# Fitting a helical minibinder to a Clostridium DUF2383 protein

The surface in question belonged to a DUF2383 domain-containing protein from Clostridium, and the sequence used may represent just one domain. It was mostly helical, with a short stretch of loop, and it mixed leucine, isoleucine, methionine and tyrosine with charged side chains. A minibinder of 88 residues covered it with four helices and a loop.

The target sequence: MMHMSIQAPPKEIVIELNRVLKGTQMGLEAFENLQKKAKDNSLKQIFLQVQATYLMHSNILKERINQLGGVPKEQVGLIGTLSQIYENIKNLTVDSDEQVLNEAYKACKTGFTMGDRFIEDNDNLDSTSREIIEKIIQDNKDLAQIFLNKISQSKF

The starting binder: SDDELILILKELAFKTDPDDDDDAVLEALKSRVSDKEYELFFQLYKIHKELEELEKKNAGGSNKEEYEKEKLKLMKRMIKAYEKYISQ

The two are predicted to dock like this:
């Protein structure tokens, strides 16, 4: 017997999707700053893939929010802004491709960890919205693996 | 550790809204971090408010050179606040 969950009203889903959109925007800025520090061309190409992936996530989220009758909100709020300032200052000491790789891996891991927690906290999402979040989680896991593989190759 | 602090900040950022009152947001932050960490973020908050005022001033018409000069001063103050924090 297939289990049917009770779905939240579209207005509540829009609020939660806008929170994911905020996380996507914070991620875009974090990767943009790390990309500027990358020196190796193969690493620069990975960051182009990350940017394309995060832009696709942003667009899919905005489209779904519009479909639900909402308005996409790209503002990250006060804590989001302070977090971005803190990371930017910390990353001033990031100077090598090894450091860039480590920080990029951590950013991807934050992305899928927060995505997993989002799914746990929102068990009443409609199926379309849930599939979008699951894709974002999986894409972050795939990107994290790409960075992890690059880290392993550079240590030999 | 820095990894734990970053996760706390991301969690709070995820759960707070842009329209929330600054004082309420700062209180939530204070309850989740050490006094040392809170002092850093409170200093960053003050500098951020000055940057917001600079952005408002520049939006009405601009002297780009003066704007960039003042923005650089604020960025240097943020760096100094962080340097003080790590030196403790």
């Amino acid at each position: 017997m297939m289990h049917m969950s009770i779905q939240a009203p579209p207005k509540e889903i829009v609020i939660e999707l806008n929170r994911v959109l905020k996380g996507t925007q914070m991620g875009l800025e974090a990767f943009e700053n790390l990309q500027k520090k990358a020196k190796d061309n193969s690493l620069k190409q990975i960051f182009l893939q990350v940017q394309a992936t995060y832009l696709m996530h942003s667009n899919i989220l905005k489209e779904r929010i519009n479909q639900l009758g909402g308005v996409p909100k790209e503002q990250v709020g006060l804590i989001g802004t302070l977090s971005q300032i803190y990371e930017n200052i910390k990353n001033l000491t990031v100077d090598s491709d090894e450091q860039v790789l480590n920080e990029a891996y951590k950013a991807c891991k934050t992305g899928f960890t927060m995505g997993d927690r989002f799914i746990e906290d929102n068990d009443n999402l409609d199926s379309t919205s849930r599939e979008i979040i699951e894709k974002i989680i999986q894409d972050n896991k795939d990107l994290a693996q790409i960075f992890l593989n690059k880290i392993s190759q550079s240590k030999f | 550790s820095d990894d734990e602090l970053i996760l706390i900040l991301k969690e709070l950022a995820f759960k707070t809204d842009p329209d929330d009152d600054d004082d309420a947001v700062l209180e939530a932050l204070k309850s989740r971090v050490s006094d040392k960490e809170y002092e850093l973020f409170f200093q960053l908050y003050k500098i951020h408010k000055e940057l917001e005022e600079l952005e408002k001033k520049n939006a009405g018409g601009s002297n780009k050179e003066e704007y960039e000069k003042e923005k650089l001063k604020l960025m240097k103050r943020m760096i100094k606040a962080y340097e003080k924090y790590i030196s403790q």

All structures and binding effects described here were inferred by computation, and none was observed in an experiment. A script chose replacements in the binder, and each variant was compared with the template, the best design up to that point.

## Helix 1 and the loop after it

We began with Ile6→Phe/Pro18→Asn. The binder's Ile6 rested on target Tyr86, and its loop residue Pro18 lay against target Gln75 and Gly77. The variant scored level with the template, which stayed in place. Phe6 reached target Glu87, Lys106 and Thr110, while Asn18 hydrogen-bonded to target Lys22 and the backbone of Gln75 and Gly77. These gains may have been offset by packing lost at binder Asp3 and Leu26.

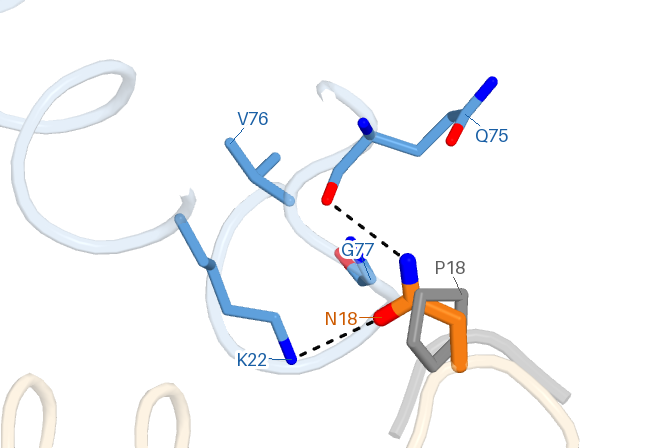
Pro18→Asn near target Lys22, Gln75, Val76 and Gly77, with the old side chain in gray, the new one in orange and target residues in blue. The close-ups each come from a single predicted structure, whose polar contacts are dashed; the text follows the consensus of the predictions, so the two can differ.

Next came Ala13→Gly. This helix 1 alanine touched target Met26 and Ile79, and its backbone hydrogen-bonded to target Lys22. Predicted affinity was far lower. Gly13 held no steady contact, and the hydrogen bond from binder Asp2 to target Tyr86 also disappeared. Losing the methyl group probably both left a gap and loosened the helix.

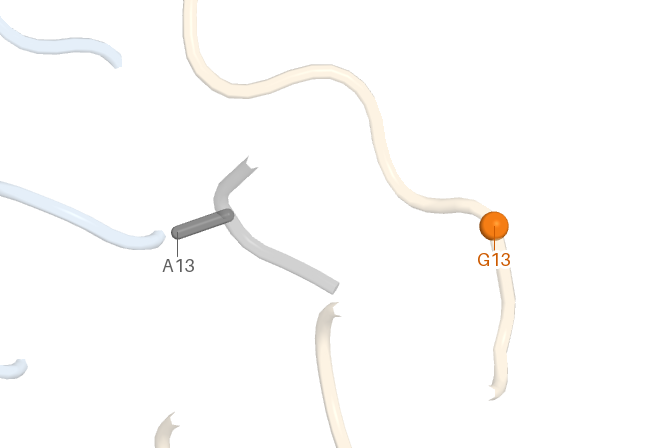
Ala13→Gly, with the old binder laid onto the new pose and no target residue close enough to draw.

Ala13→Thr put a branched, polar side chain in the same spot beside target Met26 and Ile79. It scored below the template. Thr13 kept the backbone bond to target Lys22, packed against Lys22, Met26 and Gly80, and hydrogen-bonded to the Gly80 backbone, but it no longer touched Ile79. Threonine suits a helix less well than alanine, and the site may have been too snug for it.

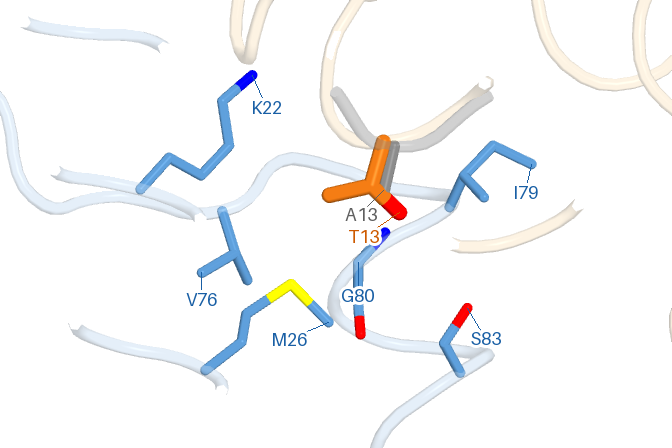
Ala13→Thr among target Lys22, Met26, Val76, Ile79, Gly80 and Ser83.

## Around the target helix bearing Tyr86

In binder helix 4, Ile79→Ala shortened a side chain that leaned on target Leu92. This was computed to be strongly unfavorable. The variant could not be placed reliably on the target, so its contacts were unknown. The isoleucine may have been needed to cover Leu92, to support the binder's own fold, or both.

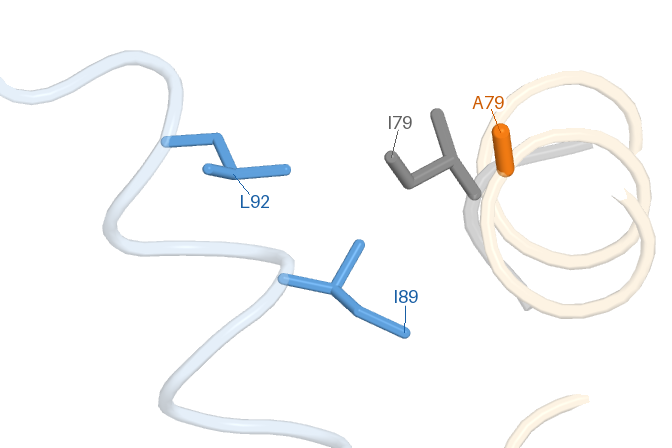
Ile79→Ala near target Ile89 and Leu92, with the variant laid onto the earlier design's pose.

Leu29→Lys/Phe41→Leu altered two hydrophobic contacts, that of helix 2 with target Ile79 and that of helix 3 with target Leu82 and Tyr86. The pair scored far below the template, and no dependable pose emerged. A charge against a nonpolar patch could have been costly, as could the loss of an aromatic ring, but the two effects could not be separated.

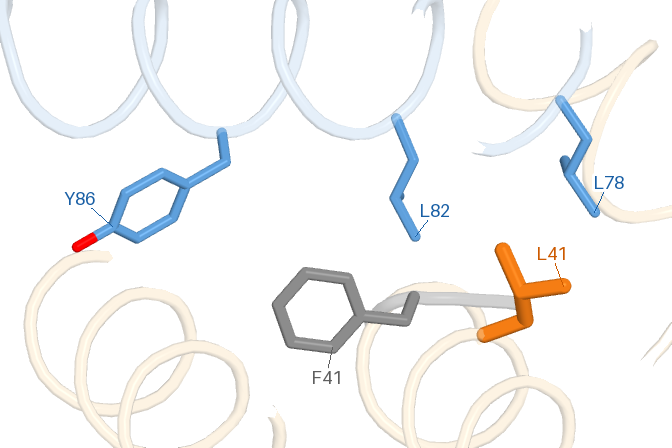
Phe41→Leu near target Leu78, Leu82 and Tyr86.

Leu5→Phe/Leu26→Tyr introduced rings where the binder's leucines met target Tyr86 and Leu78, respectively. Predicted affinity was lower. Phe5 still lay on Tyr86, but Tyr26 had no stable partner, and binder Val25 and Leu29 lost their respective contacts with target Leu78 and Ile79. Although helix 3 gained some packing, the pattern suggested that helix 2 sat less well, without proving which replacement was responsible.

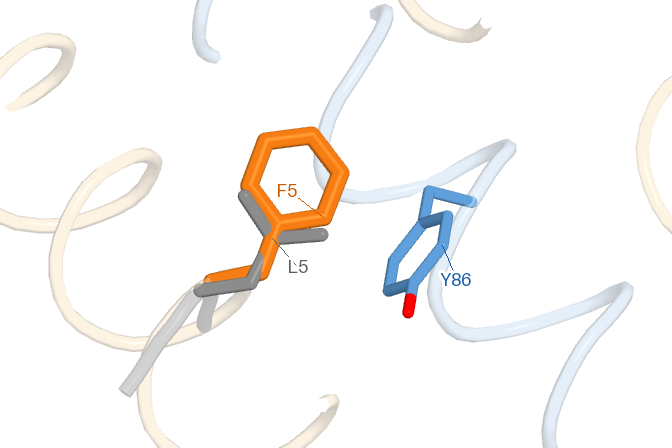
Leu5→Phe beside target Tyr86.

## Helix 1 between Ser83 and Met114 of the target

Ala13→Arg returned to the methyl group facing target Met26 and Ile79, this time with a long, charged side chain. The variant scored far below the template. Arg13 lay along target Lys22, Met26 and Gly80, but the backbone hydrogen bond was gone, as was the salt bridge from binder Lys10 to target Glu87. Together with glycine and threonine, this suggested a site that needed a small, helix-friendly filler.

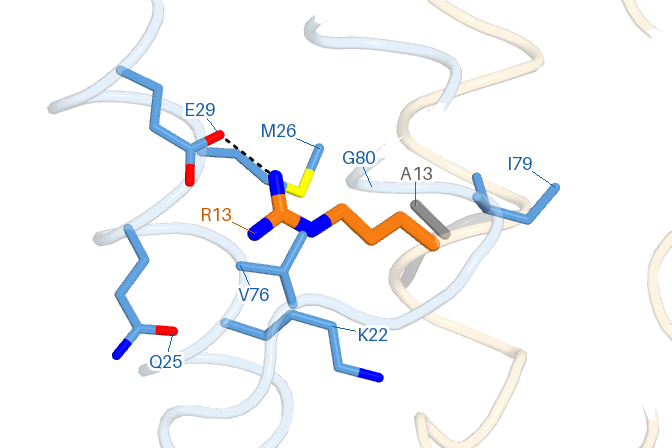
Ala13→Arg among target Lys22, Gln25, Met26, Glu29, Val76, Ile79 and Gly80.

In Leu9→Tyr/Asp17→Glu, the original helix 1 leucine sat on target Ser83, and the loop aspartate only grazed target Lys22. The combination was computed to be highly unfavorable, and the complex had no trustworthy arrangement. A tyrosine might not have fitted so close to the target helix, though this variant alone could not establish that.

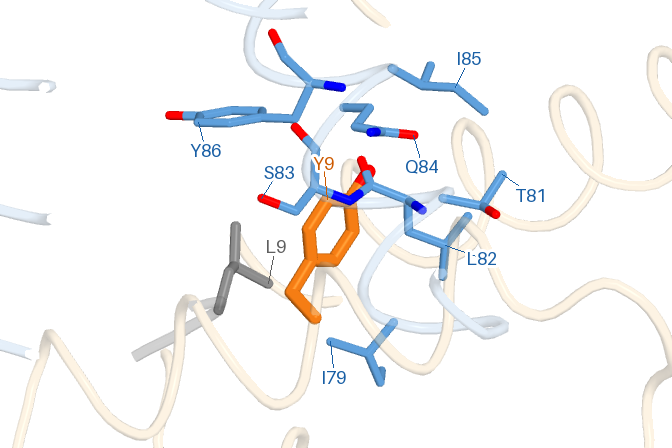
Leu9→Tyr near target Ile79 and Thr81 through Tyr86, with the variant laid onto the earlier design's pose.

Then came Lys10→Tyr/His48→Gln. Binder Lys10 packed against target Met26 and Thr110 and formed a salt bridge with Glu87, while His48, in binder helix 3, touched target Thr81 and Ile85. The variant scored above the template and took its place. Tyr10 gave up the salt bridge but spanned target Met26, Thr110 and Met114, and Gln48 kept the histidine's partners. Binder Leu7 also gained target Thr113, and the backbone of binder Phe14 bonded to target Arg19. A ring between methionines was a plausible benefit, but neither replacement was tested alone.

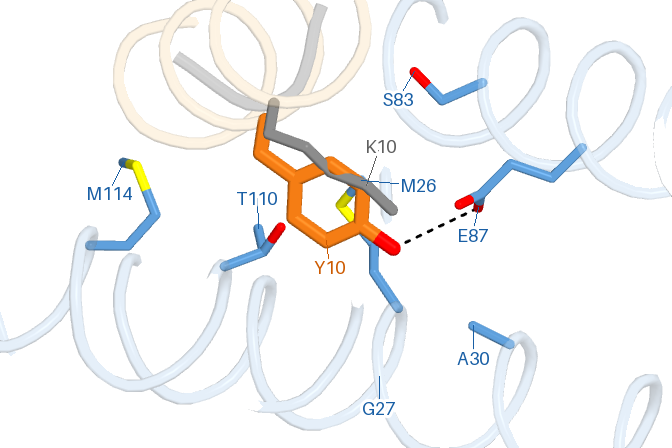
Lys10→Tyr among target Met26, Gly27, Ala30, Ser83, Glu87, Thr110 and Met114.

On that template, Phe14→Ala removed a helix 1 ring that touched target Arg19, Val20 and Met114, at a residue whose backbone hydrogen-bonded to Arg19. Predicted affinity was higher, and this became the template, carrying Tyr10 and Gln48 along. Ala14 kept only its packing on Arg19. Binder Lys15 now met target Arg19, Asp17 formed a salt bridge with target Lys22, and Pro18 reached target Val76, although polar contacts from binder Asp3, Glu11 and Ala13 were lost. The smaller side chain may have let the end of the helix and the loop settle against the target.

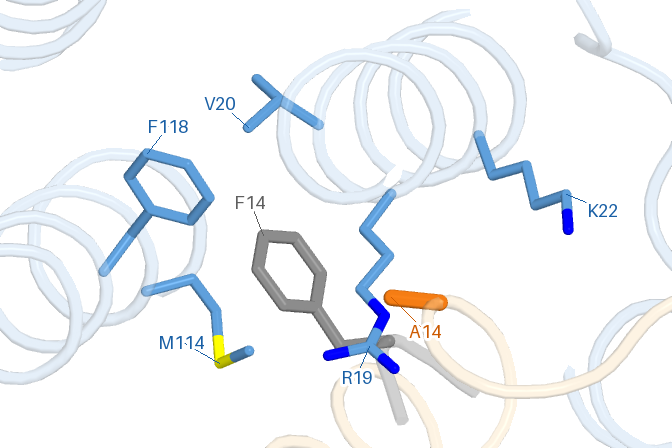
Phe14→Ala near target Arg19, Val20, Lys22, Met114 and Phe118.

## The start of helix 1 and the later helices

Asp3→Glu lengthened an acidic binder side chain that by then only brushed target Lys106. Predicted affinity was essentially unchanged, and the template was retained. Glu3 formed a salt bridge with target Lys109, but such a pair probably gained little at an edge where water competes for both charges.

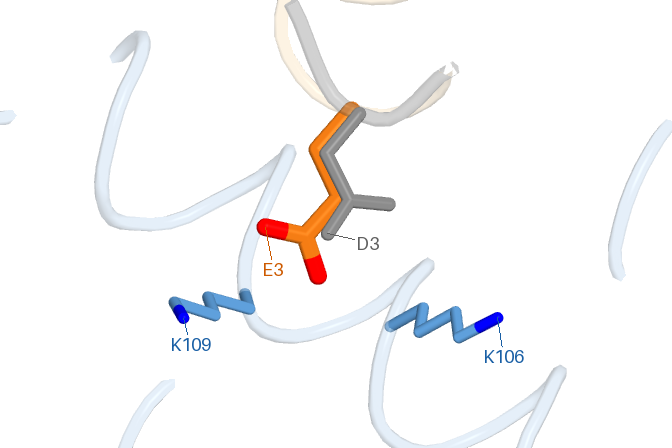
Asp3→Glu near target Lys106 and Lys109.

Met78→Gly removed a binder helix 4 side chain that lay on target Ile85. The variant scored about even with the template and was not adopted. Gly78 made only a glancing contact with target Ile89. The methionine may have been dispensable because binder Leu44 and Gln48 also covered Ile85.

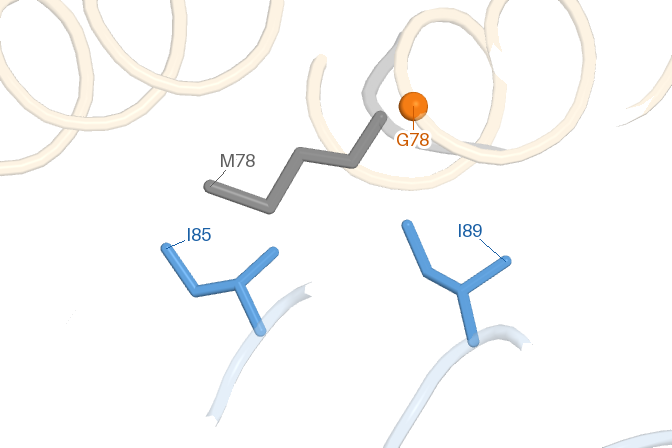
Met78→Gly near target Ile85 and Ile89.

Leu7→Ala/Tyr82→Glu involved two parts of the binder. Leu7 in helix 1 covered target Thr110, Thr113 and Met114, and Tyr82 in helix 4 covered target Tyr86, Ile89 and Lys90. Predicted affinity fell far below the template's, and the binder's position became uncertain. Both replacements removed broad packing surfaces, so either or both could have caused the drop.

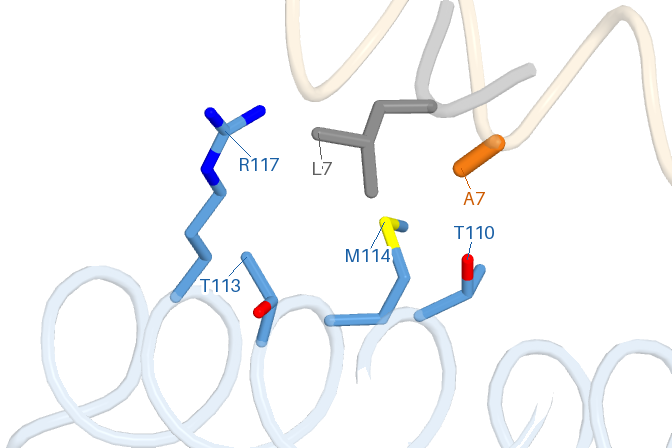
Leu7→Ala near target Thr110, Thr113, Met114 and Arg117, with the variant laid onto the earlier design's pose.

Asp2→Gly concerned the binder's N-terminal end, where the aspartate hydrogen-bonded to target Tyr86 and paired with Lys90. It was computed to be roughly neutral, leaving the template as it was. Gly2 had no lasting contact with the target, which suggested that those exposed polar links contributed little.

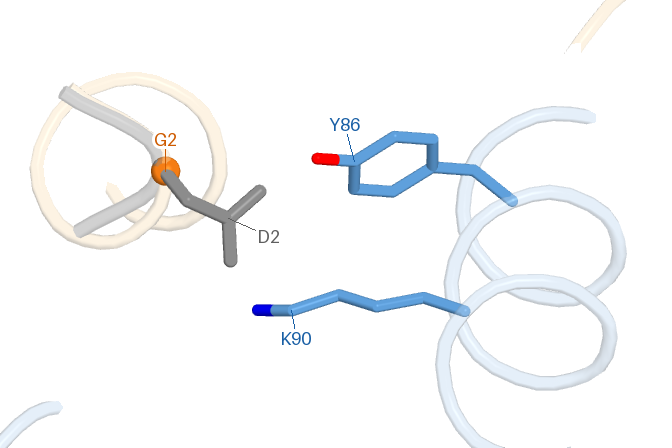
Asp2→Gly near target Tyr86 and Lys90.

Glu37→Asp shortened a binder helix 3 residue that had no consistent contact with the target. It scored far below the template. Asp37 made no steady contact either, yet binder Asp2, Ile6 and Leu7 lost their respective links to target Lys90, Glu87 and Thr110. The local contacts did not explain this result. Aspartate is a poorer helix former than glutamate, so an effect through the binder's fold was possible.

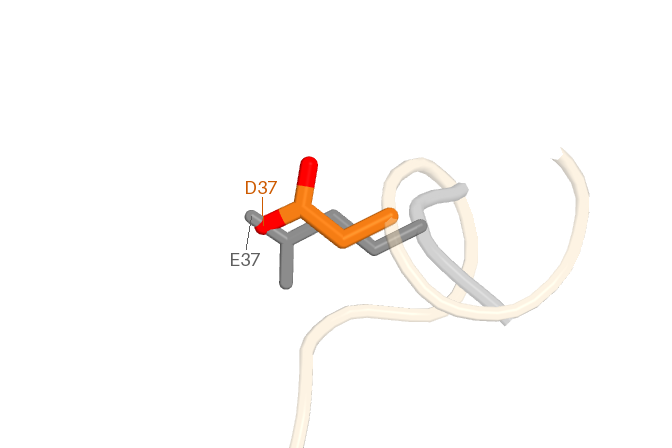
Glu37→Asp, with the old binder laid onto the new pose and no target residue near enough to show.

## The loop and the rim of the interface

Asp17→Glu now appeared by itself, at a binder loop position that formed a salt bridge with target Lys22. Predicted affinity stayed about the same, and the aspartate was kept. Glu17 preserved the bridge, while binder Pro18 lost target Val76. Either acid seemed able to reach the lysine. This also cast suspicion on Leu9→Tyr in the earlier pair, although the template had since changed.

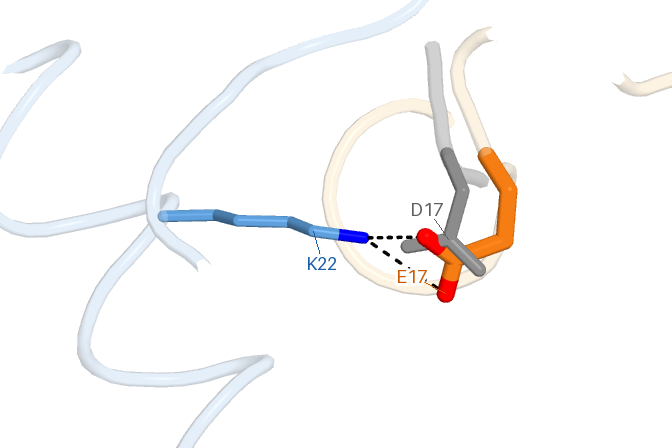
Asp17→Glu beside target Lys22.

Lys15→Leu/Ile79→Met changed a helix 1 lysine that lay against the like-charged target Arg19, along with the helix 4 isoleucine on target Leu92. The pair was computed to be unfavorable. Leu15 scarcely reached Arg19, and Met79 touched both target Ile89 and Leu92. Polar contacts returned at binder Glu11, Ala13 and Ala14, but the loop lost its salt bridge to target Lys22 and its contact with Val76. Those losses may have outweighed any relief of charge repulsion, though neither replacement could be singled out.

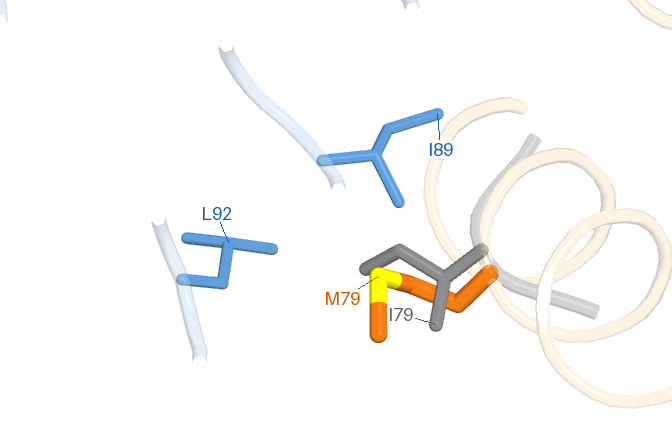
Ile79→Met near target Ile89 and Leu92.

Ile6→Val trimmed a helix 1 side chain that rested on target Tyr86 and Glu87. The variant scored on a par with the template and did not displace it. Val6 only skimmed target Glu87, Lys90 and Thr110. Other binder residues around Tyr86 probably made this packing redundant.

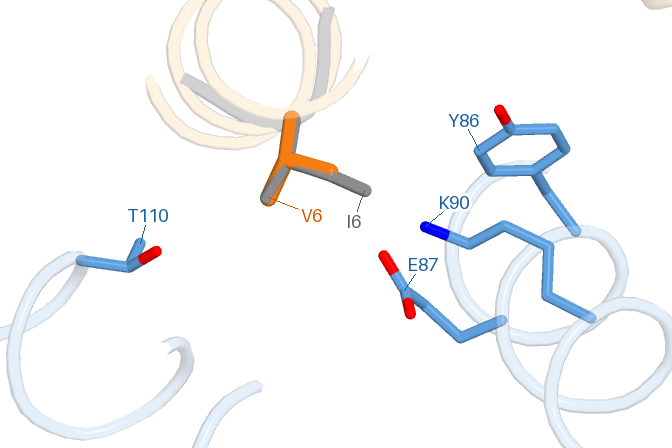
Ile6→Val near target Tyr86, Glu87, Lys90 and Thr110.

## The whole interface

The best design overall carried Lys10→Tyr/Phe14→Ala/His48→Gln. It scored far above the starting binder, and its interface was predicted with confidence.

Its sequence: SDDELILILYELAAKTDPDDDDDAVLEALKSRVSDKEYELFFQLYKIQKELEELEKKNAGGSNKEEYEKEKLKLMKRMIKAYEKYISQ

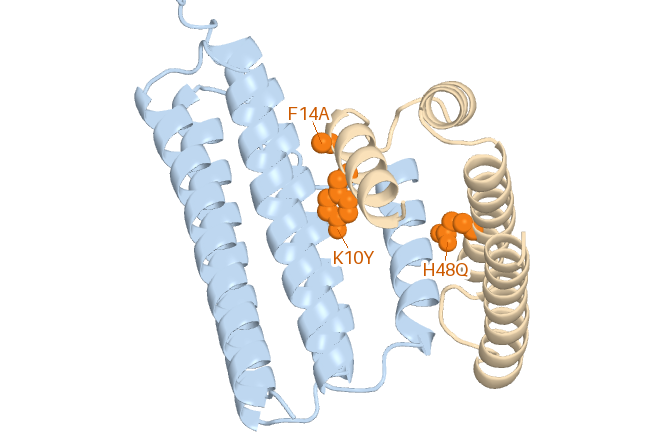
The final complex, with the target in pale blue, the binder in pale orange and side chains that differ from the start as orange spheres.

The predictions favored continuous hydrophobic cover over target Leu78, Ile79, Leu82, Ile85, Tyr86, Ile89 and Leu92. The binder supplied it with aliphatic side chains such as Leu26, Leu29 and Ile79 and the rings of Phe41 and Tyr82. Only Ile79 among these was tested alone, and alanine was a poor substitute.

Along binder helix 1, the favored arrangement had leucines at positions 7 and 9 and a tyrosine at 10, which covered target Met26, Thr110 and Met114 and, in the final model, hydrogen-bonded to Glu87. The evidence for these came from paired replacements, including the one that brought in Gln48. Single replacements made a clearer case for alanine at 13, over glycine, threonine and arginine, and at 14, over phenylalanine. Either acid at loop position 17 could pair with target Lys22.

Binder positions 2, 3, 6 and 78 tolerated the changes tried, and added polar contacts did not by themselves raise predicted affinity. The predictions argued against crowding or emptying position 13, stripping packing from binder Ile79, and assuming that a residue without target contacts, such as Glu37, was safe to change.